# Substitutions in a minibinder designed against RsfS

A tryptophan on a β-strand marked the site studied here on ribosomal silencing factor RsfS from a Chloroflexota bacterium. Around it lay other strand residues, a helical stretch with two adjacent tyrosines, and a loop bearing methionine and phenylalanine. No laboratory measurements were made; all structures and outcomes were computed.

Target sequence: MERPRRVKSPRKLPRKAEPQGILDFAHLAIDAVESKKGSAIVLLDVRNLSMFTDYFLICSGESERQIKAIAGGVQEALDTGGLRRLGHEGSAESGWVLLDYGDLMVHIFAPEQRDYYDLEELWKEAPRVVTIQ

Starting binder sequence: DEEDKEKMQEYMKEFEELLKEIKEAAENGDEEKFEEKVEEFGELFDEFREDFPDDPPPALVWFRNQLERMIFDFNRSR

Predicted structure:
């Protein structure tokens, strides 16, 4: 028997606005990255390319301390919005933090590691939903 | 180095493609293909570790965790 797939249904915002779909959560994460002065923000739509997630959020922090602040800010914003973190790989010390939120993957890089791994080239066929310098 | 960067990207692409095949085999109940592709993943990971002996990048750790989850689920359904 196949397991049921997750159904994504857009909803009208309630009187107290809450995130309702993965794109709303992606924008919450982007706001958190910006509040911590993260840079080079890209949101990739991988729904037609990946079997494991719907969107990649990729951003940069200039120092280990800033990468930690960005990761903490994203985690706080998404937890408060009701999106549970499924996984955490890497470290600020290594220059790459990966936060797994299921339908959204958040990649926080030091600039050198971002250039080396170049996920954007690997996923160059993915539409860019958001690009912020 | 550019040669290392290209090799790293090739590995990442190959791992992701293998994971897709494993997931499809599991969803189709194709036990023979599932086991074959899981073995291929292990072999590719061994080759990767010979070329890149340092700790694997976070994305590859994540891929391995997805594989372990799929193996657990597949064995439980048998």
């Amino acid at each position: 028997m196949e397991r049921p797939r997750r159904v994504k249904s857009p909803r009208k915002l309630p009187r107290k606005a809450e995130p309702q779909g993965i794109l709303d959560f992606a924008h919450l994460a982007i706001d958190a990255v910006e509040s911590k002065k993260g840079s080079a923000i890209v949101l990739l739509d991988v729904r037609n390319l990946s079997m494991f997630t719907d969107y990649f959020l990729i951003c940069s922090g200039e120092s280990e301390r800033q990468i930690k602040a960005i990761a903490g800010g994203v985690q706080e914003a998404l937890d408060t919005g009701g999106l549970r973190r499924l996984g955490h790989e890497g470290s600020a010390e290594s220059g790459w933090v990966l936060l797994d939120y299921g339908d959204l993957m958040v990649h926080i890089f030091a600039p050198e590691q971002r250039d080396y791994y170049d996920l954007e080239e690997l996923w160059k066929e993915a539409p860019r939903v958001v690009t912020i310098q | 180095d550019e040669e290392d960067k290209e090799k790293m990207q090739e590995y990442m692409k190959e791992f992701e493609e293998l994971l897709k095949e494993i997931k499809e085999a599991a969803e189709n109940g194709d036990e023979e293909k599932f086991e074959e592709k899981v073995e291929e993943f292990g072999e590719l990971f061994d080759e990767f570790r010979e070329d890149f002996p340092d700790d694997p990048p976070p994305a590859l750790v994540w891929f391995r965790n997805q594989l372990e989850r799929m193996i657990f689920d597949f064995n439980r359904s048998r």

The 78-residue binder met this site with helix 1, helix 3 and the loop preceding helix 3. Each variant was compared with the parent sequence, meaning the best design at that point. Substitutions always refer to the binder, and the residues they contacted belong to the target.

## 1. Met8→Gln

Met8, in helix 1, packed against the target's Tyr116 and Tyr117. Replacing it with glutamine was predicted to be strongly deleterious, and the starting sequence was retained. The complex could not be modelled with confidence, so no new contacts could be assigned. Glutamine is similar to methionine in length, but its polar amide was probably a poor substitute for a thioether against aromatic rings.

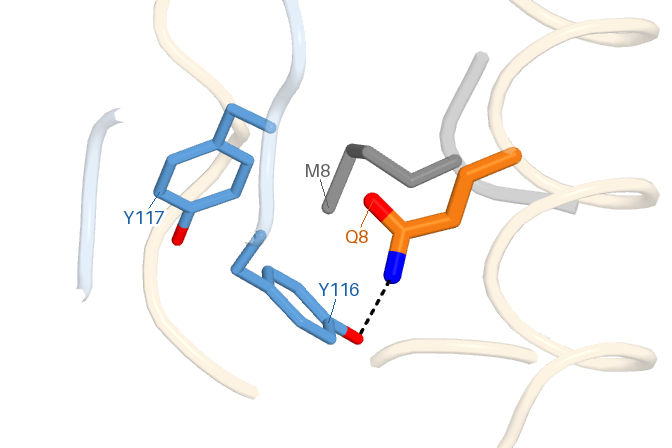
Met8→Gln beside the target's Tyr116 and Tyr117, with the old side chain in gray, the new one in orange and target residues in blue. Each close-up shows one of several predicted models, with close polar atoms joined by dashes; the text goes by what most predictions agree on, which may be fewer bonds.

## 2. Met12→Tyr and Phe52→Ile

Met12, in helix 1, rested on the target's Leu122, while the binder's own Phe52, in a loop, grazed Tyr116. Predicted affinity fell sharply with the two substitutions, and neither was kept. No reliable binding arrangement emerged. A tyrosine hydroxyl may have been hard to accommodate at position 12, or losing the ring at 52 may have disturbed the binder's fold, but these possibilities could not be separated.

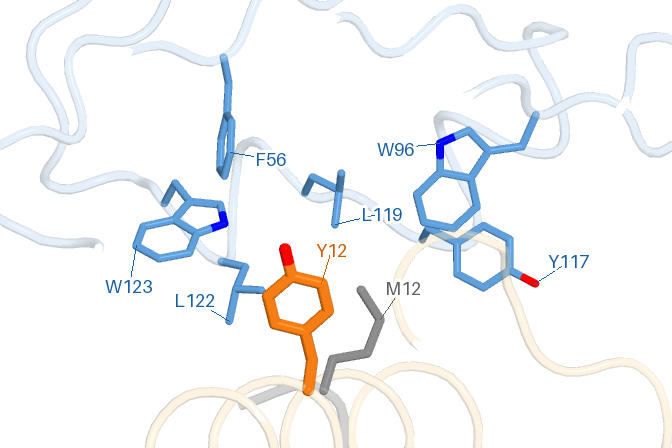
Met12→Tyr with the target's Trp96, Tyr117, Leu119 and Leu122.

## 3. Lys23→Arg, Glu24→Leu and Val61→Leu

In helix 1, Lys23 lay against the target's Met51 and Phe52, and Glu24 against Met51. Val61, in helix 3, contacted Glu89. The variant was a poorer predicted binder and was discarded.

The binder shifted on the target. Arg23 hydrogen-bonded to the Met51 backbone but lost the Phe52 contact, Leu24 stayed on Met51, and Leu61 almost left Glu89. The binder's Gln66 now reached the target's Phe52. The new contacts apparently did not compensate for the altered fit.

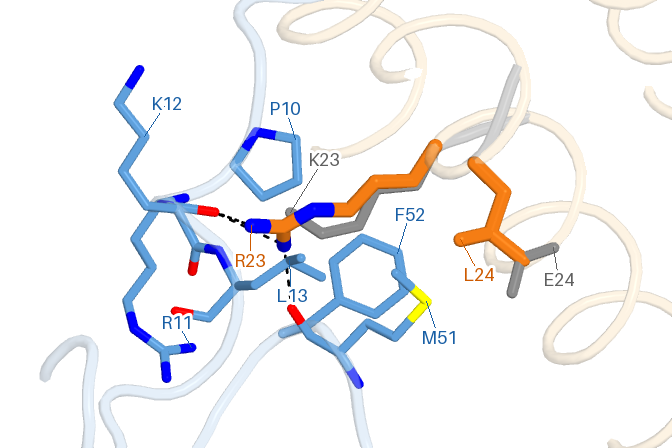
Lys23→Arg and Glu24→Leu near the target's Met51 and Phe52, with the old binder superimposed on the new pose.

## 4. Gln9→His

Gln9, in helix 1, formed hydrogen bonds to the backbone of the target's Tyr117 and Asp118. With histidine in its place, predicted affinity increased, and this variant became the parent sequence.

His9 preserved both hydrogen bonds and also packed against Asp118, Glu121 and Leu122. The imidazole probably helped by combining polar atoms with a flat packing surface. Elsewhere, the binder's Glu16 gained a hydrogen bond to Ser50 and a contact with the target's Phe52, while Lys5 lost its hold on Asp115 and Tyr116, and Glu24 drew away from Met51.

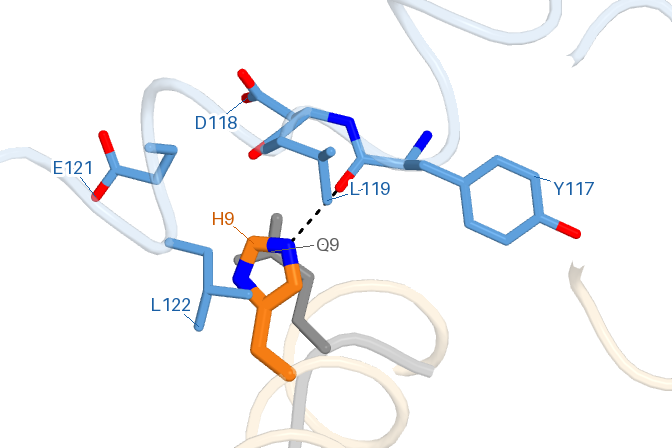
Gln9→His with the target's Tyr117, Asp118, Glu121 and Leu122.

## 5. Pro58→Leu and Asn65→His

Pro58, at the start of helix 3, sat against the target's Glu89, Gly90 and Trp96. Further along, Asn65 hydrogen-bonded to Glu89. The double variant came out far behind in the prediction and was dropped.

Leu58 kept only the Trp96 contact. His65 hydrogen-bonded to Glu89 and Asp100, and the binder's Arg69 gained a salt bridge to Asp100, but Met8, His9 and Trp62 each lost a contact. Proline may have mattered for its compact, rigid shape, although the histidine could also have contributed to the loss.

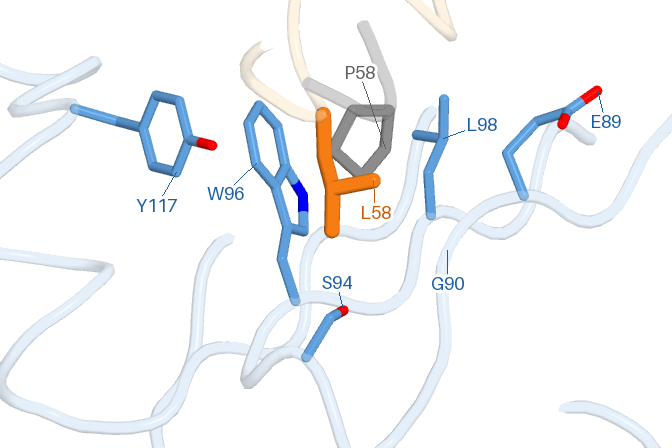
Pro58→Leu near the target's Glu89, Gly90 and Trp96.

## 6. Leu19→Phe and Trp62→Val

Leu19, in helix 1, touched the target's Phe52. Trp62, in helix 3, spanned Phe52, Leu98, Asp100 and Met105 of the target and hydrogen-bonded to Asp100. This variant was predicted to bind much more weakly, leaving the parent sequence unchanged.

Both new side chains contacted only the target's Phe52. The binder moved, and His9 and Lys13 lost their packing on Leu122. Valine can supply neither the broad surface nor the NH donor of an indole, which was the likeliest explanation, though Phe19 was not tested alone.

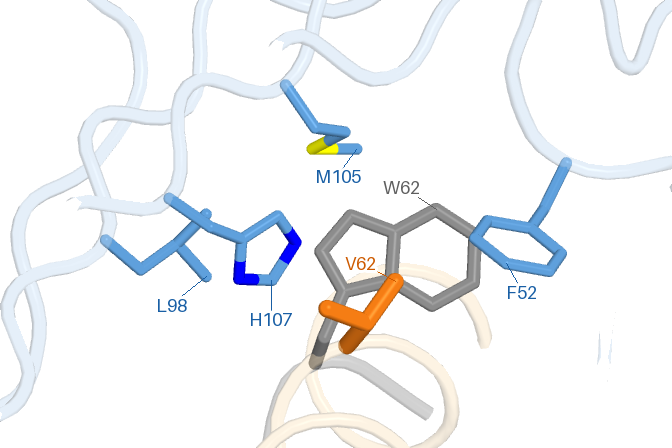
Trp62→Val with the target's Phe52, Leu98 and Met105, the old binder being overlaid on the new pose.

## 7. Asn65→Lys and Met70→Ile

Both positions lay in helix 3, where Asn65 hydrogen-bonded to the target's Glu89 and Met70 only brushed the target's Phe52. The pair was predicted to be beneficial and entered the parent sequence.

Lys65 packed along Glu89 and formed a salt bridge with it, whereas Ile70 made no consistent target contact. Charge complementarity was a plausible source of the gain, but an effect of Ile70 within the binder could not be excluded.

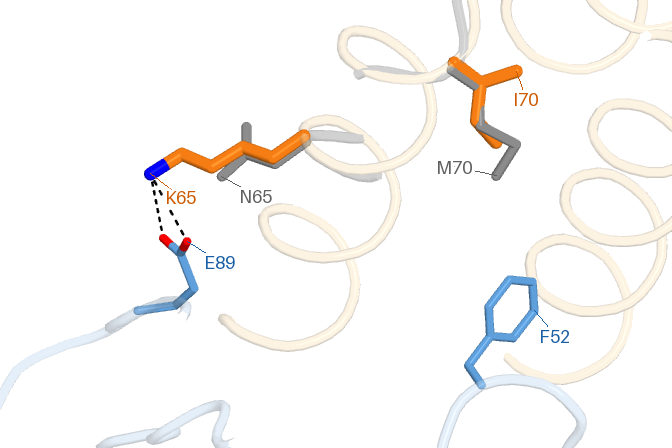
Asn65→Lys and Met70→Ile with the target's Glu89 and Phe52.

## 8. Leu60→Val and Arg69→Lys

Neither Leu60 nor Arg69, both in helix 3, had a persistent contact with the target. With these two conservative substitutions, the variant came out ahead in the prediction and became the parent sequence. Val60 remained off the interface, and Lys69 only skimmed the target's Leu86. The contacts did not explain the improvement.

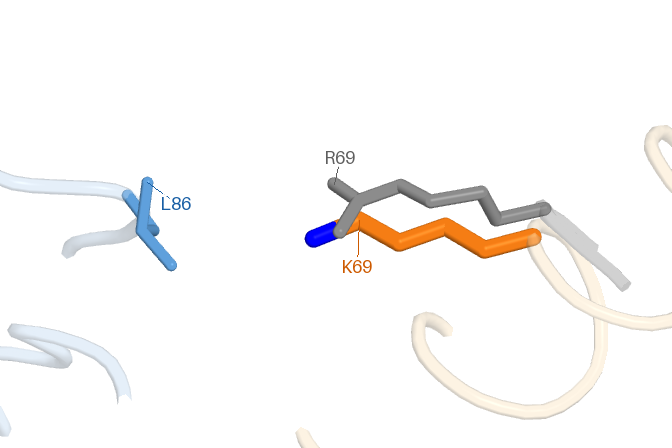
Arg69→Lys near the target's Leu86.

## 9. Asp1→Lys and Ala59→Glu

Asp1, at the amino terminus, made slight contact with the target's Tyr116, and Ala59, in helix 3, packed against Trp96. Predicted affinity decreased greatly, and both substitutions were rejected.

Lys1 and Glu59 had the same partners as their predecessors. However, Glu59 brought a carboxylate into the nonpolar surroundings of Trp96, where shedding water would be costly. This seemed a more likely cause than the charge reversal at the terminus.

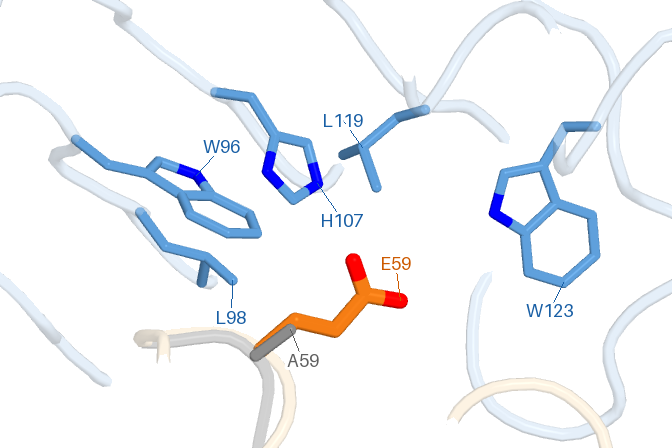
Ala59→Glu among the target's Trp96, Leu98, Leu119 and Trp123.

## 10. Leu19→Tyr and Lys69→Trp

Leu19 rested on the target's Phe52, and Lys69 lay at the fringe of Leu86. Introducing the two aromatic residues gave a far poorer predicted binder, which was not carried forward.

Tyr19 still met the target's Phe52, while Trp69 found no stable partner. The binder's Trp62 and Phe63 gained contacts, so the loss was not explained by missing interactions. As in variant 6, a ring at position 19 accompanied a large decline, suggesting limited room, but both variants carried a second substitution.

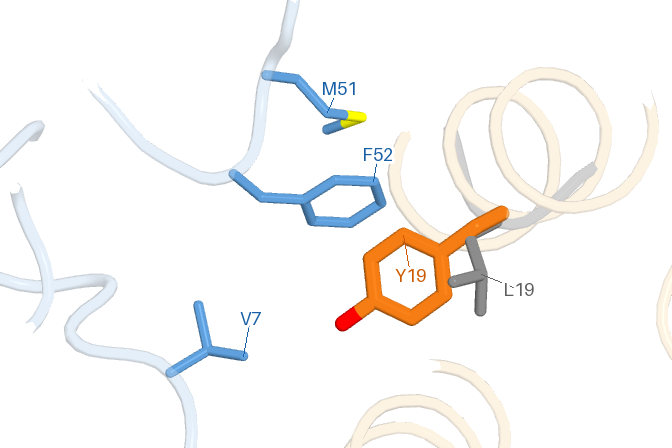
Leu19→Tyr near the target's Met51 and Phe52, with the old binder superimposed on the new pose.

## 11. Glu16→Met and Lys69→Arg

Glu16, in helix 1, hydrogen-bonded to the target's Ser50 and packed against its Phe52 and Trp123. Lys69 had only its marginal contact with Leu86. The combination was predicted to be neutral, and the parent sequence stood.

Met16 retained just the Trp123 contact, and Arg69 hydrogen-bonded to the Leu86 backbone. Either these changes offset one another or neither mattered much. The result also gave no support to crediting Lys69 alone for the gain in variant 8.

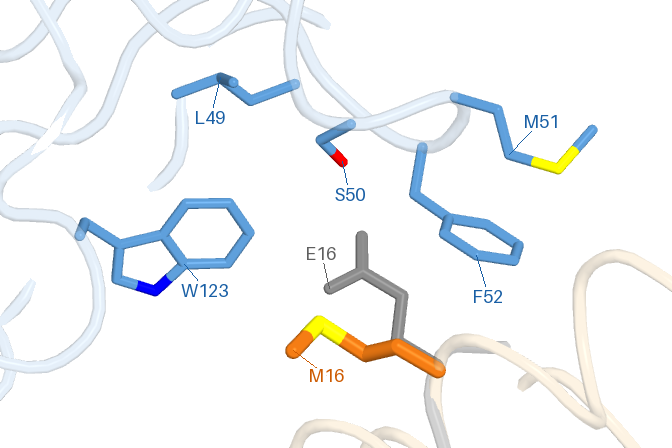
Glu16→Met with the target's Ser50, Phe52 and Trp123.

## 12. Met12→Leu

Met12 packed against the target's Leu122. Exchanging it for leucine left predicted affinity essentially unchanged, and methionine was retained. Leu12 made the same contact, suggesting that this position needed nonpolar surface more than sulfur or an unbranched chain.

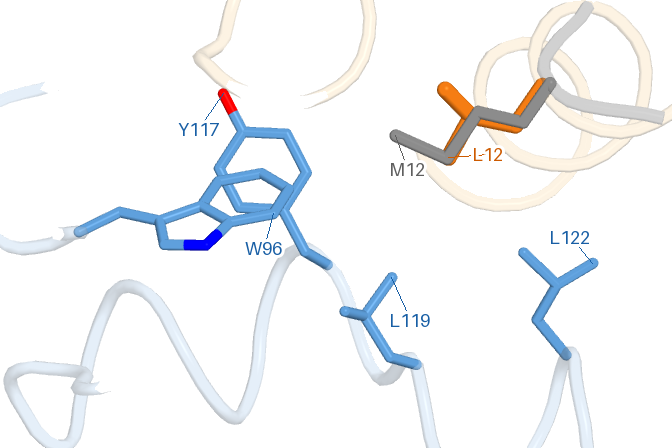
Met12→Leu with the target's Trp96, Tyr117, Leu119 and Leu122.

## 13. Pro58→Glu and Ala59→Gly

Pro58 contacted the target's Glu89, Gly90 and Trp96, and its neighbour Ala59 also lay on Trp96. Substituting both was predicted to be highly deleterious, and the variant was set aside.

Glu58 kept the proline's partners and added a hydrogen bond to Ser94, while Gly59 scarcely reached Trp96 and Leu98. A negative charge beside Glu89, reduced nonpolar packing and a more flexible start to helix 3 could each have contributed.

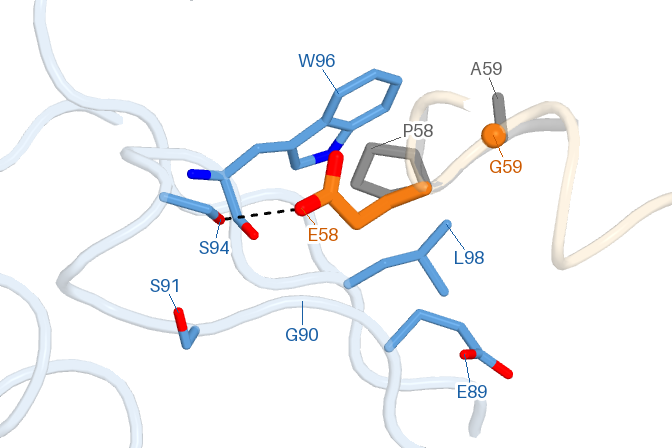
Pro58→Glu and Ala59→Gly near the target's Glu89, Ser94 and Trp96, with the old binder overlaid on the new pose.

## 14. Lys20→Glu, Glu24→Ile and Ala59→Leu

In helix 1, Lys20 packed against the target's Met51, which Glu24 by now touched only lightly. Ala59 contacted Trp96. The triple variant was predicted to bind more tightly and became the parent sequence.

Leu59 extended across Trp96, Leu98 and Trp123, and Ile24 packed on Met51. Glu20 contacted both Met51 and the target's Phe52, which Lys23 also reached again, while Glu16 lost Trp123. Fuller coverage of the nonpolar hollow by Leu59 would fit the losses seen with glutamate and glycine there, although its contribution was not isolated.

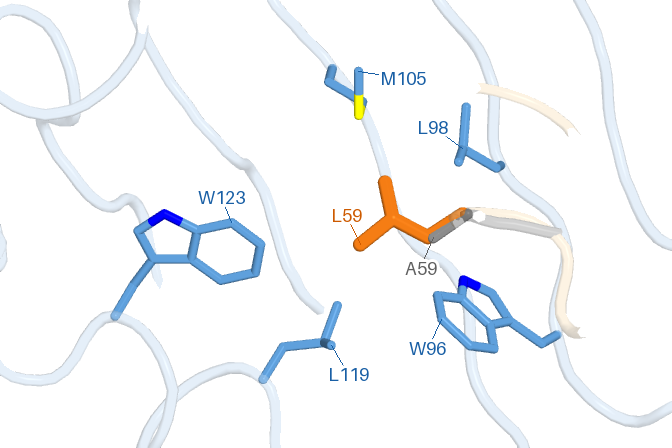
Ala59→Leu among the target's Trp96, Leu98 and Trp123.

## 15. Asp4→Gly, Met12→Phe and Lys13→Arg

All three positions were in helix 1. Asp4 grazed the target's Tyr116, Met12 now contacted Trp96 as well as Leu122, and Lys13 lay on Leu122. The variant finished level with the parent sequence in the prediction and was not adopted.

Gly4 and Arg13 kept the earlier contacts, while Phe12 exchanged Trp96 for Tyr117 and Leu119 and stayed on Leu122. A ring was thus tolerated here, so aromatic bulk alone was unlikely to explain variant 2.

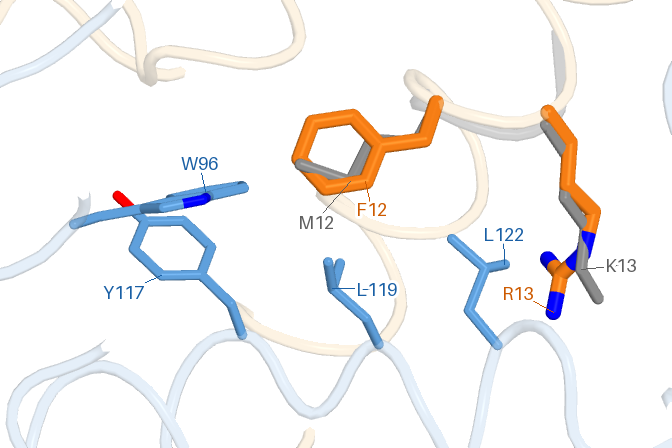
Met12→Phe and Lys13→Arg with the target's Trp96, Tyr117, Leu119 and Leu122.

## 16. Phe52→Tyr

The binder's Phe52 made only glancing contact with the target's Tyr116. Its replacement with tyrosine was predicted to be neutral, so phenylalanine stayed. Tyr52 remained peripheral, although the binder's Asp4 gained a hydrogen bond to Tyr116 and Met12 reached Tyr117. The preserved ring probably filled the same space as before.

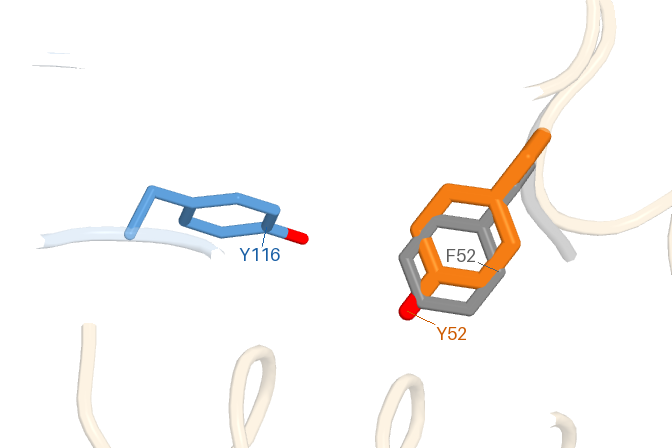
Phe52→Tyr in the binder beside the target's Tyr116.

## 17. Lys13→Met, Glu16→Leu and Leu59→Met

Lys13 lay against the target's Leu122, Glu16 hydrogen-bonded to Ser50, and Leu59 contacted Trp96, Leu98 and Trp123. Together, the substitutions had no appreciable effect on predicted affinity, and none was kept.

Met13 stayed on Leu122, and Leu16 lost the hydrogen bond, again suggesting that it was dispensable. Met59 remained against both tryptophans and traded Leu98 for Phe56, consistent with a hollow that accepted either aliphatic side chain.

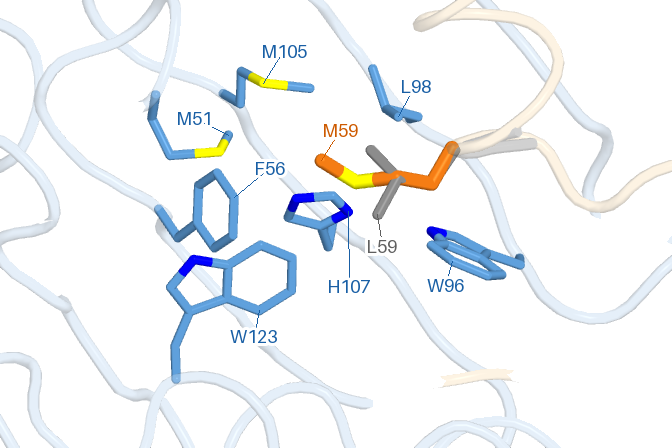
Leu59→Met with the target's Phe56, Trp96, Leu98 and Trp123.

## 18. Lys23→Val

Lys23 packed against the target's Met51 and Phe52. The valine variant was neither a better nor a poorer predicted binder, and lysine was retained. Val23 kept both contacts, implying that the lysine contributed through its hydrocarbon portion more than its charge.

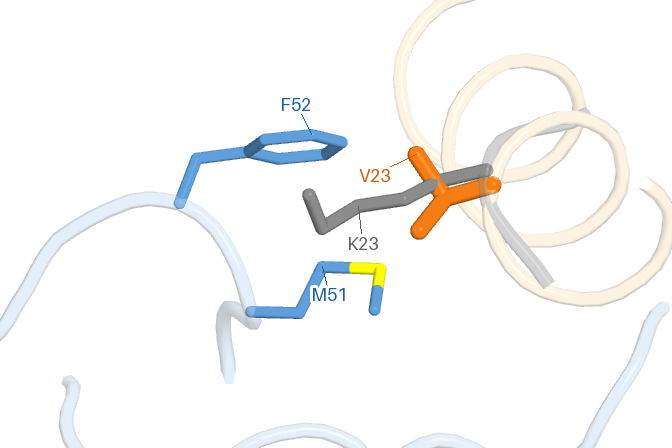
Lys23→Val beside the target's Met51 and Phe52, with the old binder superimposed on the new pose.

## Final design

The best design was variant 14, which carried Gln9→His, Lys20→Glu, Glu24→Ile, Ala59→Leu, Leu60→Val, Asn65→Lys, Arg69→Lys and Met70→Ile. It was a far better predicted binder than the starting sequence, and its interface was modelled with confidence.

Final binder sequence: DEEDKEKMHEYMKEFEELLEEIKIAAENGDEEKFEEKVEEFGELFDEFREDFPDDPPPLVVWFRKQLEKIIFDFNRSR

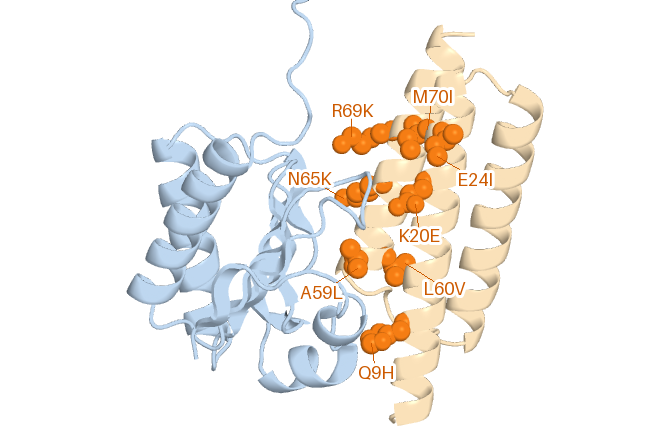
The final complex, with the target in pale blue, the binder in pale orange and side chains that differ from the start as orange spheres.

## What the predictions favored

On helix 3, the predictions favored Pro58 against the target's Gly90 and Trp96, and leucine or methionine at 59 between Trp96 and Trp123. They also favored Trp62, covering the target's Phe52, Leu98 and Met105 while hydrogen-bonding to Asp100, and Lys65 opposite Glu89. These preferences came from combined substitutions and were therefore inferences.

On helix 1, single substitutions supported methionine over glutamine at 8, against the target's Tyr117, and histidine at 9, bonded to the backbone of Tyr117 and Asp118. Position 12 accepted methionine, leucine or phenylalanine against Leu122. Leu19 and hydrocarbon surface at 20, 23 and 24 covered the target's Met51 and Phe52, while positions 13 and 16 appeared permissive.

The predictions argued against a polar amide at 8 and, less directly, against rings at 19, replacement of Pro58, glutamate or glycine at 59, and a small residue at 62. Overall, they favored well-fitted nonpolar packing on the central aromatic residues, bordered by polar groups matched to the target's backbone and acidic side chains.